# Designing a minibinder against osmotically inducible protein C

How do you grip a surface rich in carboxylates, which are already comfortable in water? That is the problem at this site on osmotically inducible protein C from Micrococcales, where an acidic loop and nearby strands offer only scattered hydrophobic side chains. A binder has to replace the water it displaces with well-placed polar partners.

Target sequence: MDAPPAAPSARSGPASVSATRTGSRRYIGRNARGSEVLIGPVDAPGHFTPGELLKLALAGCAGMSSDRVTARRLGDDFESTVWAHGDSDPVEERYFAVEEEILLELAGLSDADRQKLLTIIGKSIAASCTVGRSVGGSIELSTSVNGELLH

Starting binder, a helical miniprotein of 85 residues: SDKELARLTMEILHKLMRNMWAYGAPMKEYLESKGDDEGFREFRKQHRGMLRIISRIRRLLKRGKYKKAYKLLMKLIKIFEKAVN

Modelled complex:
Amino acid sequence: MDAPPAAPSARSGPASVSATRTGSRRYIGRNARGSEVLIGPVDAPGHFTPGELLKLALAGCAGMSSDRVTARRLGDDFESTVWAHGDSDPVEERYFAVEEEILLELAGLSDADRQKLLTIIGKSIAASCTVGRSVGGSIELSTSVNGELLH
Amino acid sequence: SDKELARLTMEILHKLMRNMWAYGAPMKEYLESKGDDEGFREFRKQHRGMLRIISRIRRLLKRGKYKKAYKLLMKLIKIFEKAVN
């Protein structure tokens, strides 16, 4: 059973995304390139909550914004996981903070090279993570690498 | 060490925040169910005050002011304990 197509919009463009209702509190998200994601409540199998998508956007943006500088130091096949931690405040119904945690294999670097990499990662994220820069006035963001907070 | 103090401060902060939410969600629901608008307003004001202190703690940690962040966190714990009684 296929999800319904998005209703057309005269305003849509290549950067537009849609969320089309598929059932009670369930939506299918789409971009202009055919990518899909299921959006729904925490108890809907296979669906992401909107808060999870917000945190995924932050985690993905931090990873992508630092990817090239990290690969230059660790090799093109480096392994990484970027977590985004945080819960919405149930009283105010919003996120006040999200903590980004970058996990990297750094055991092969000298302390000096490790510090250089952490500095460049922090600068790259601050300069080019559009999602983080877009929400940072409302959500307090912090980023760590292997538990060490970037400044 | 400074690194260990920072980690400890964050661990305690995360536990406090979970406790604040475990207290705050049922309190909001209770006050809303009673239609106690004034009680909810006072509760929310207190809650927002604690959130502002949390923001100060996070900024101190980002600036490497770990002892100051820890001391402020200990003060925040006392504020929260008074709020739940």

Nothing here has been made or assayed; all structures and binding effects are predictions.

## Helix 2, from the strand edge to the loop

The first design, K62D, is expected to reduce affinity. The binder's Lys62 hydrogen-bonds to the backbone of target Leu141 and, through its own backbone, to target His151. Aspartate is short and cannot donate that side-chain bond, which may explain why the variant has no reliable placement.

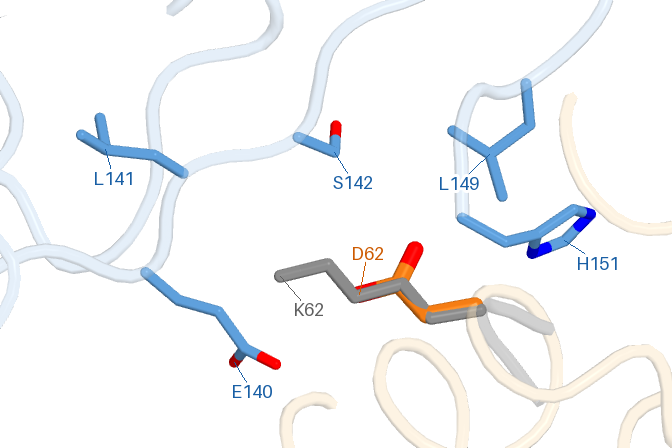
K62D overlaid on the earlier pose near Leu141 and His151, with the old side chain gray, the new one orange and target residues blue. Only one of the repeated predictions is pictured each time, with dashes for its possible hydrogen bonds; the text follows the consensus of the predictions, so the two can differ.

With H47R, affinity is expected to fall sharply. Binder His47 hydrogen-bonds to target Asp89 and rests against Asp89 and Val91. Arginine complements the charge, yet the complex becomes uncertain, suggesting that the compact ring's fit matters more.

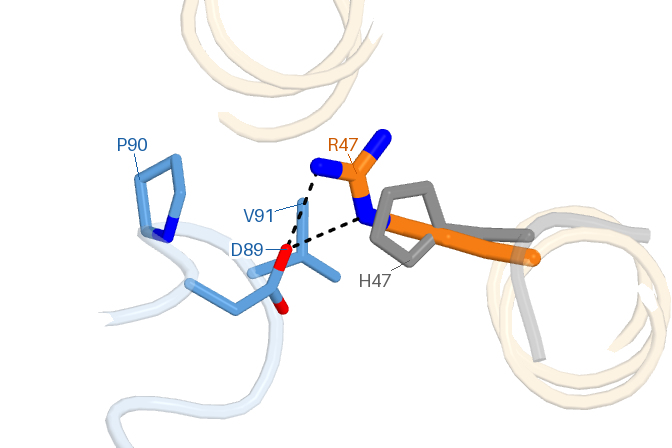
H47R beside target Asp89, Pro90 and Val91.

L51R/K62E is expected to lower affinity. It puts a charge where binder Leu51 meets target Phe96 and again removes the donor at position 62. No dependable pose emerges, and either mutation could be responsible.

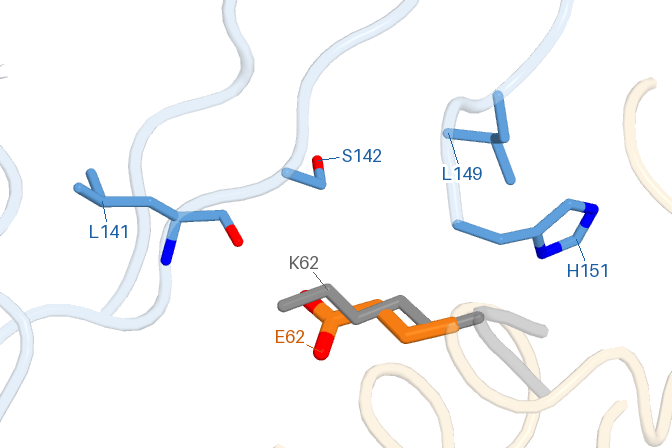
K62E near target Leu141, Ser142 and His151.

## Around the Pro90–Val91 loop

A25S should leave affinity about the same. Serine sits against target Pro90 as alanine does, so a small hydroxyl seems tolerated, though binder Lys28 loses its packing on target Val91. The starting binder remains the best design so far.

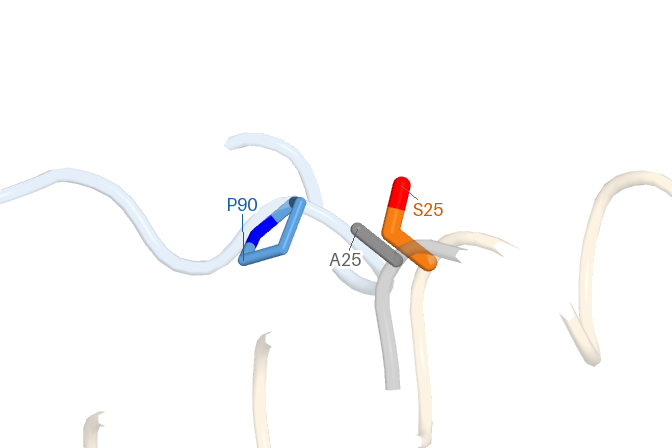
A25S next to target Pro90.

For K28R/R58K, a large loss of affinity is expected. Binder Lys28 hydrogen-bonds to the backbone of target Pro90 and Val91 and pairs with Glu93, while binder Arg58 lies on target Ala97 and Glu140 and pairs with Glu99. Both mutations preserve charge, so the resulting uncertain pose hints that geometry matters at one or both positions.

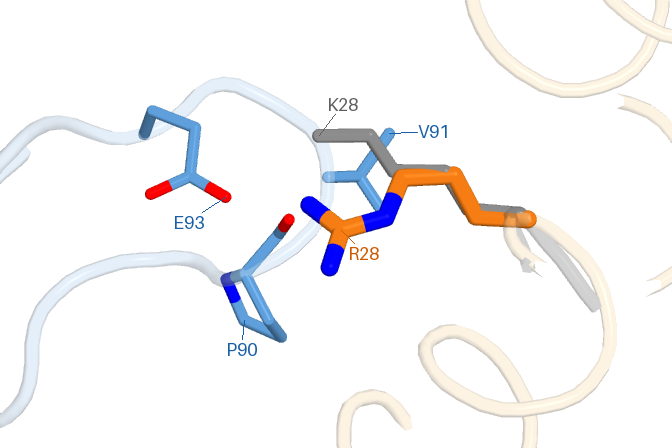
K28R overlaid on the earlier pose by target Pro90, Val91 and Glu93.

R44N/H47N is expected to cut affinity severely. Binder Arg44 forms a salt bridge with target Glu92, which neutral asparagine cannot supply, and the His47 ring goes too. Without a trustworthy pose or single mutants, the effects cannot be separated.

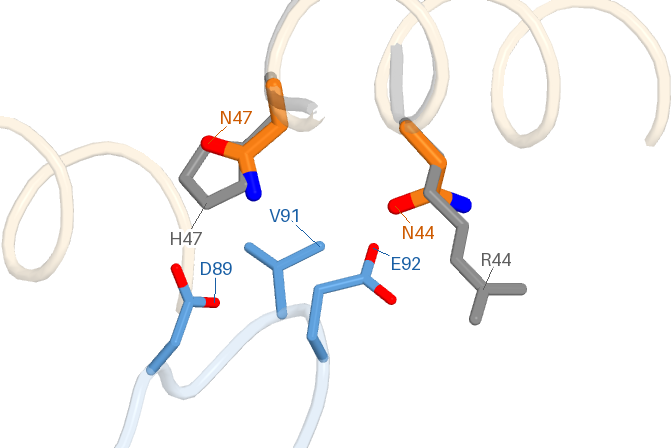
R44N/H47N overlaid on the earlier pose near target Asp89, Val91 and Glu92.

Little change in affinity is expected from K28Q. Glutamine keeps the packing on target Val91 but gives up lysine's hydrogen bonds and salt bridge. Binder Arg44 trades target Glu92 for the Val91 backbone, and binder Met17 reaches target Phe96, possibly compensating. The mutation is not kept.

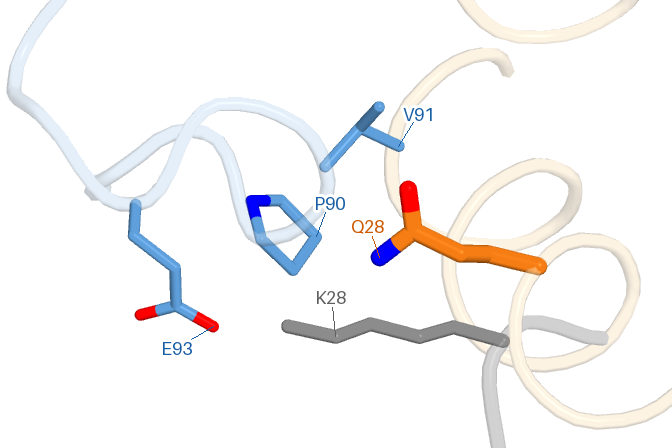
K28Q beside target Pro90, Val91 and Glu93.

K28H is expected to reduce affinity greatly. Lysine's loop contacts give way to an ill-defined complex. Since neutral glutamine is tolerated, the shorter, stiffer ring is a likelier cause than lost charge.

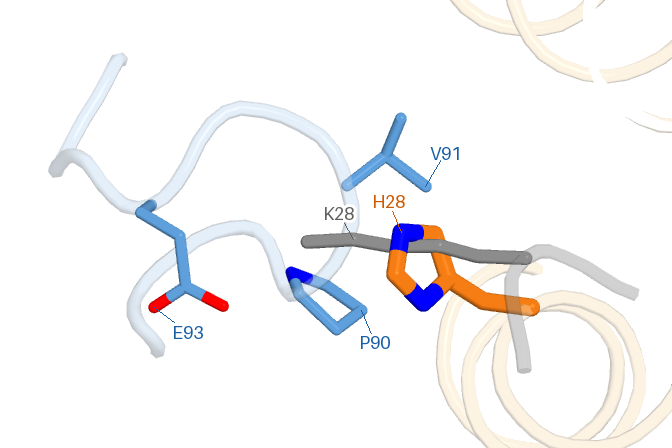
K28H beside target Pro90, Val91 and Glu93.

With F43W, expected affinity drops steeply. Binder Phe43 makes a hydrophobic contact with target Val91. The larger indole may crowd this spot, although the model cannot place the variant well enough to show it.

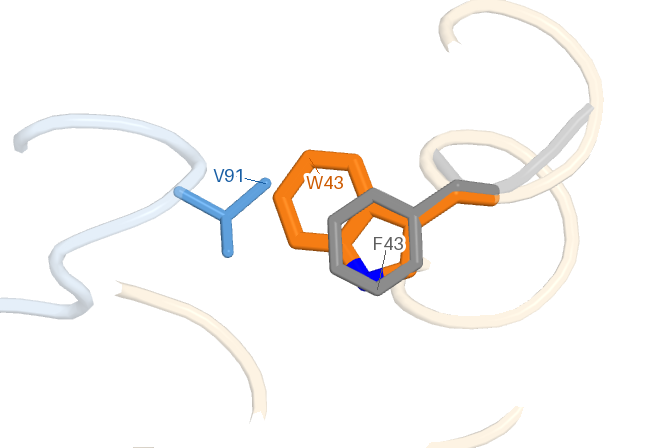
F43W overlaid on the earlier pose at target Val91.

## The Phe96 patch and neighboring strands

M10I/L51D is expected to bring a large reduction in affinity. Binder Met10 only grazes target Glu99, whereas Leu51 covers target Phe96. An aspartate between that ring and the acidic loop is the natural suspect, but the pose is unresolved and neither mutation is isolated.

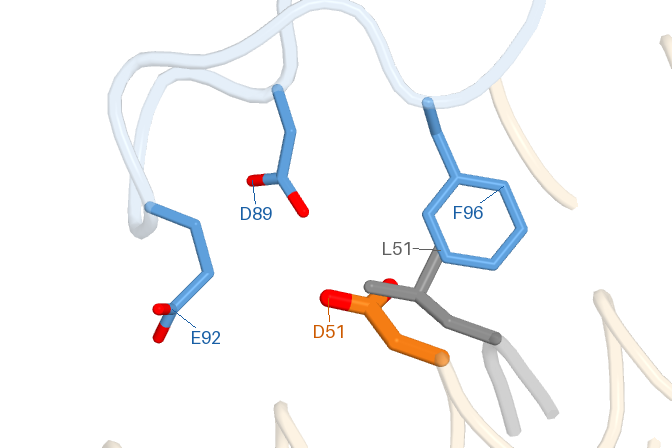
L51D near target Asp89, Glu92 and Phe96.

R59A is expected to reduce affinity. Binder Arg59 merely brushes target Glu140, and alanine makes no lasting contact. The binder shifts, gaining a salt bridge from its Arg18 to target Glu99 but losing the one from its Lys3 to target Glu148, along with hydrogen bonds from its His14 and Lys28. Arg59 may help position the binder electrostatically; its direct contacts explain little.

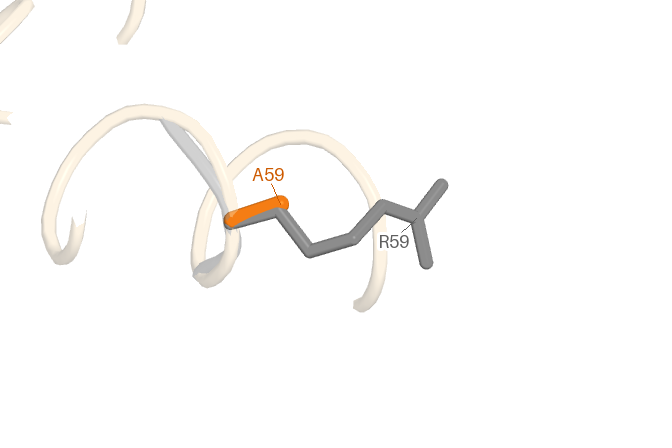
R59A, with the old binder overlaid on the new pose.

## Back along the acidic loop

For K28R/H47K, the expectation is much lower affinity. Both positions can carry positive charge toward the target loop, but the Lys28 and His47 contacts described above give way to a doubtful pose. Blame cannot be apportioned, though every replacement of His47 so far accompanies a large predicted loss.

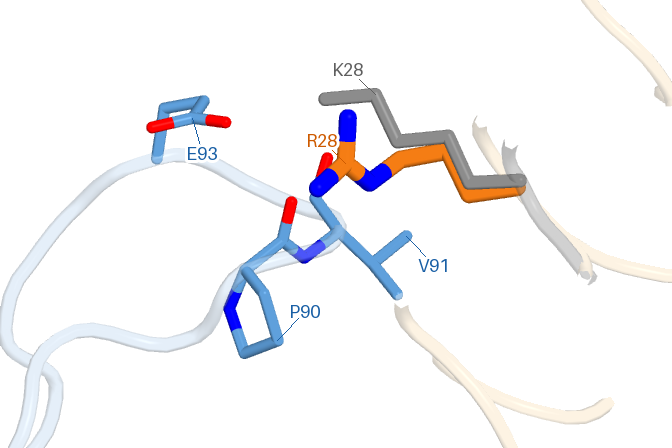
K28R overlaid on the earlier pose by target Pro90, Val91 and Glu93.

W21Y is expected to enhance affinity greatly. Tyrosine retains tryptophan's packing on target Asp87, Asp89 and Pro90 and adds Ser88. Binder Met17 and Ile54 now reach target Phe96, while binder Arg58 leaves target Ala97 and hydrogen-bonds to the Glu140 backbone. The smaller ring plausibly lets both helices settle more snugly. This becomes the best design so far, and subsequent designs carry Tyr21.

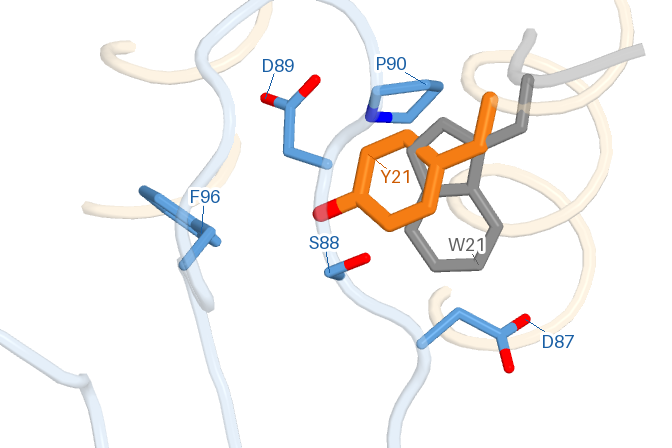
W21Y with target Asp87, Ser88, Asp89, Pro90 and Phe96.

## Glu140, Glu99 and the adjoining surface

S55N is expected to reduce affinity relative to the W21Y design. Binder Ser55 hydrogen-bonds to target Glu140; asparagine instead leans on Glu140 and bonds to the backbone of target Phe96. Binder Arg58 and Arg59 gain packing, but the recently acquired contacts of Met17, Ile54 and Tyr21 disappear, which probably outweighs that gain.

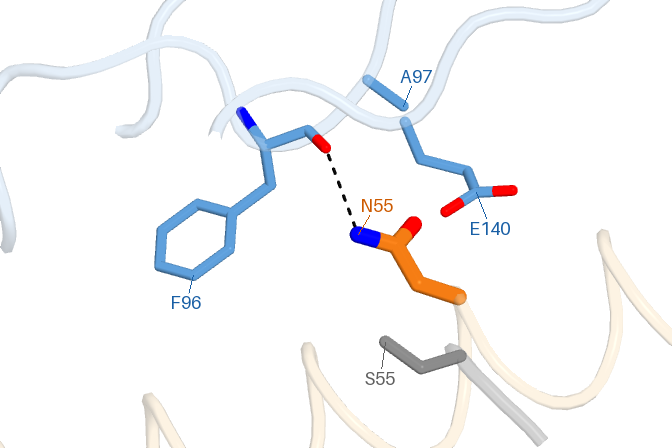
N55 from S55N among target Phe96, Ala97 and Glu140.

S55R leaves expected affinity essentially unchanged. Arginine lies against target Phe96 and forms a salt bridge with Glu140, but approaches the like-charged target Arg94. Binder Arg58 loses its own bridge to Glu140 and bonds to target Ser142, so this looks like an even exchange. It is not adopted on its own.

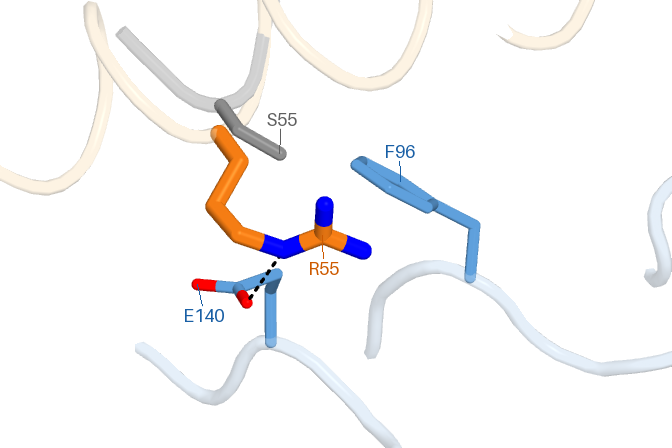
S55R with target Phe96 and Glu140.

H14R/S55R is expected to enhance affinity. In the best design so far, binder His14 only packs against target Glu99; arginine keeps that contact and adds a salt bridge. Arg55 behaves as before, while binder Arg58 leaves target Glu140 for Ser142. Because S55R alone is neutral, the gain probably comes from Arg14, though it may need Arg55. Both mutations are carried forward.

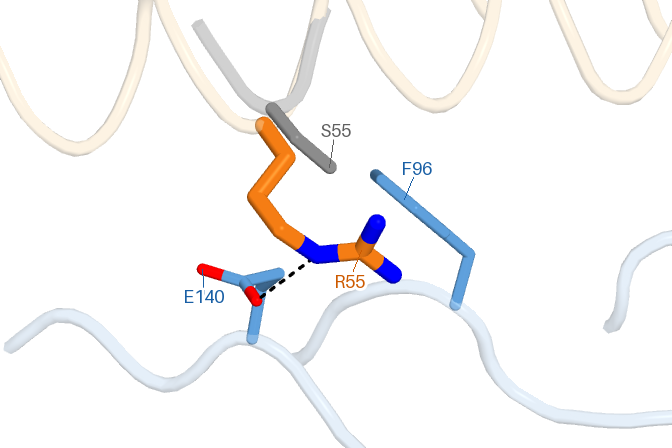
S55R from the double mutant, with target Phe96 and Glu140.

Lower affinity is expected for L51A/R63E, and it is not kept. Alanine still touches target Phe96 but offers less hydrophobic surface than leucine. Binder Arg63 has only a marginal contact with target His151, and glutamate has no stable one. Thinner packing or added negative charge near an acidic target could each explain the result.

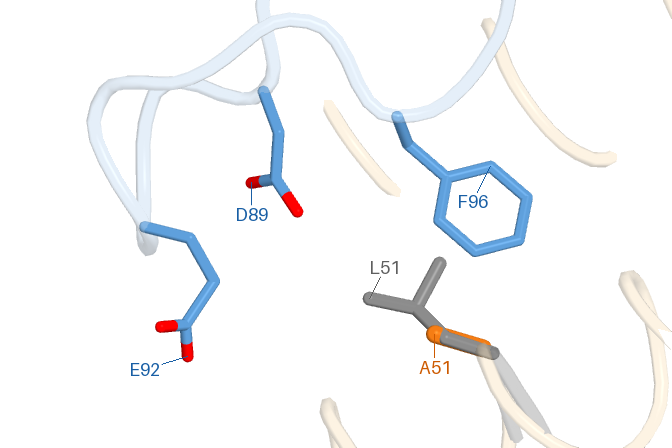
L51A near target Asp89, Glu92 and Phe96.

## What the target asks of a binder

The best design overall is H14R/W21Y/S55R, with a confidently modelled interface and much higher expected affinity than the starting binder.

Final sequence: SDKELARLTMEILRKLMRNMYAYGAPMKEYLESKGDDEGFREFRKQHRGMLRIIRRIRRLLKRGKYKKAYKLLMKLIKIFEKAVN

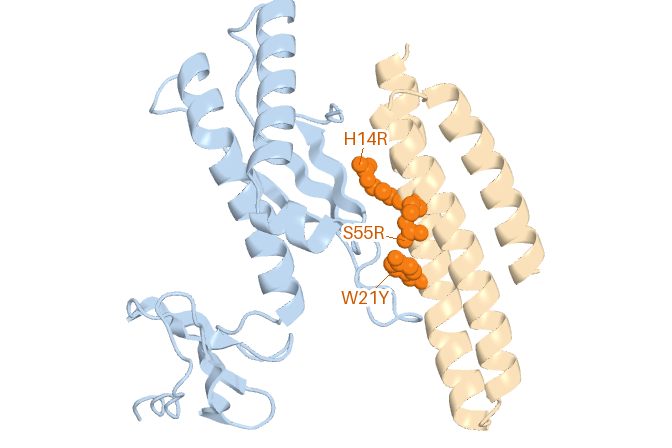
The final complex, with the target pale blue, the binder pale orange and the mutated side chains as orange spheres.

At the target's Asp87–Val91 loop, the predictions favor a close fit: tyrosine at binder position 21, histidine at 47, phenylalanine at 43 and a small residue at 25. Position 28 accepts flexible lysine or glutamine. Target Phe96 is best covered by the binder's hydrophobic Met17, Leu51 and Ile54.

Around this core, the models favor positive side chains that reach target carboxylates: binder Arg14 and Arg58 to Glu99, Arg44 and Arg48 to Glu92, and, alongside Arg14, Arg55 to Glu140. Binder Lys62 supplies a donor for the target backbone, and Arg59 is worth retaining despite its slight contact.

The predictions argue against tryptophan at 43, histidine at 28, asparagine at 55 and acids at 62. Replacing Leu51 or putting arginine at 28 also looks unfavorable, though only from paired mutations. Above all, they discourage adding positive charge indiscriminately: arginine suits position 14 in the final design, but at 47 it brings a large predicted loss of affinity.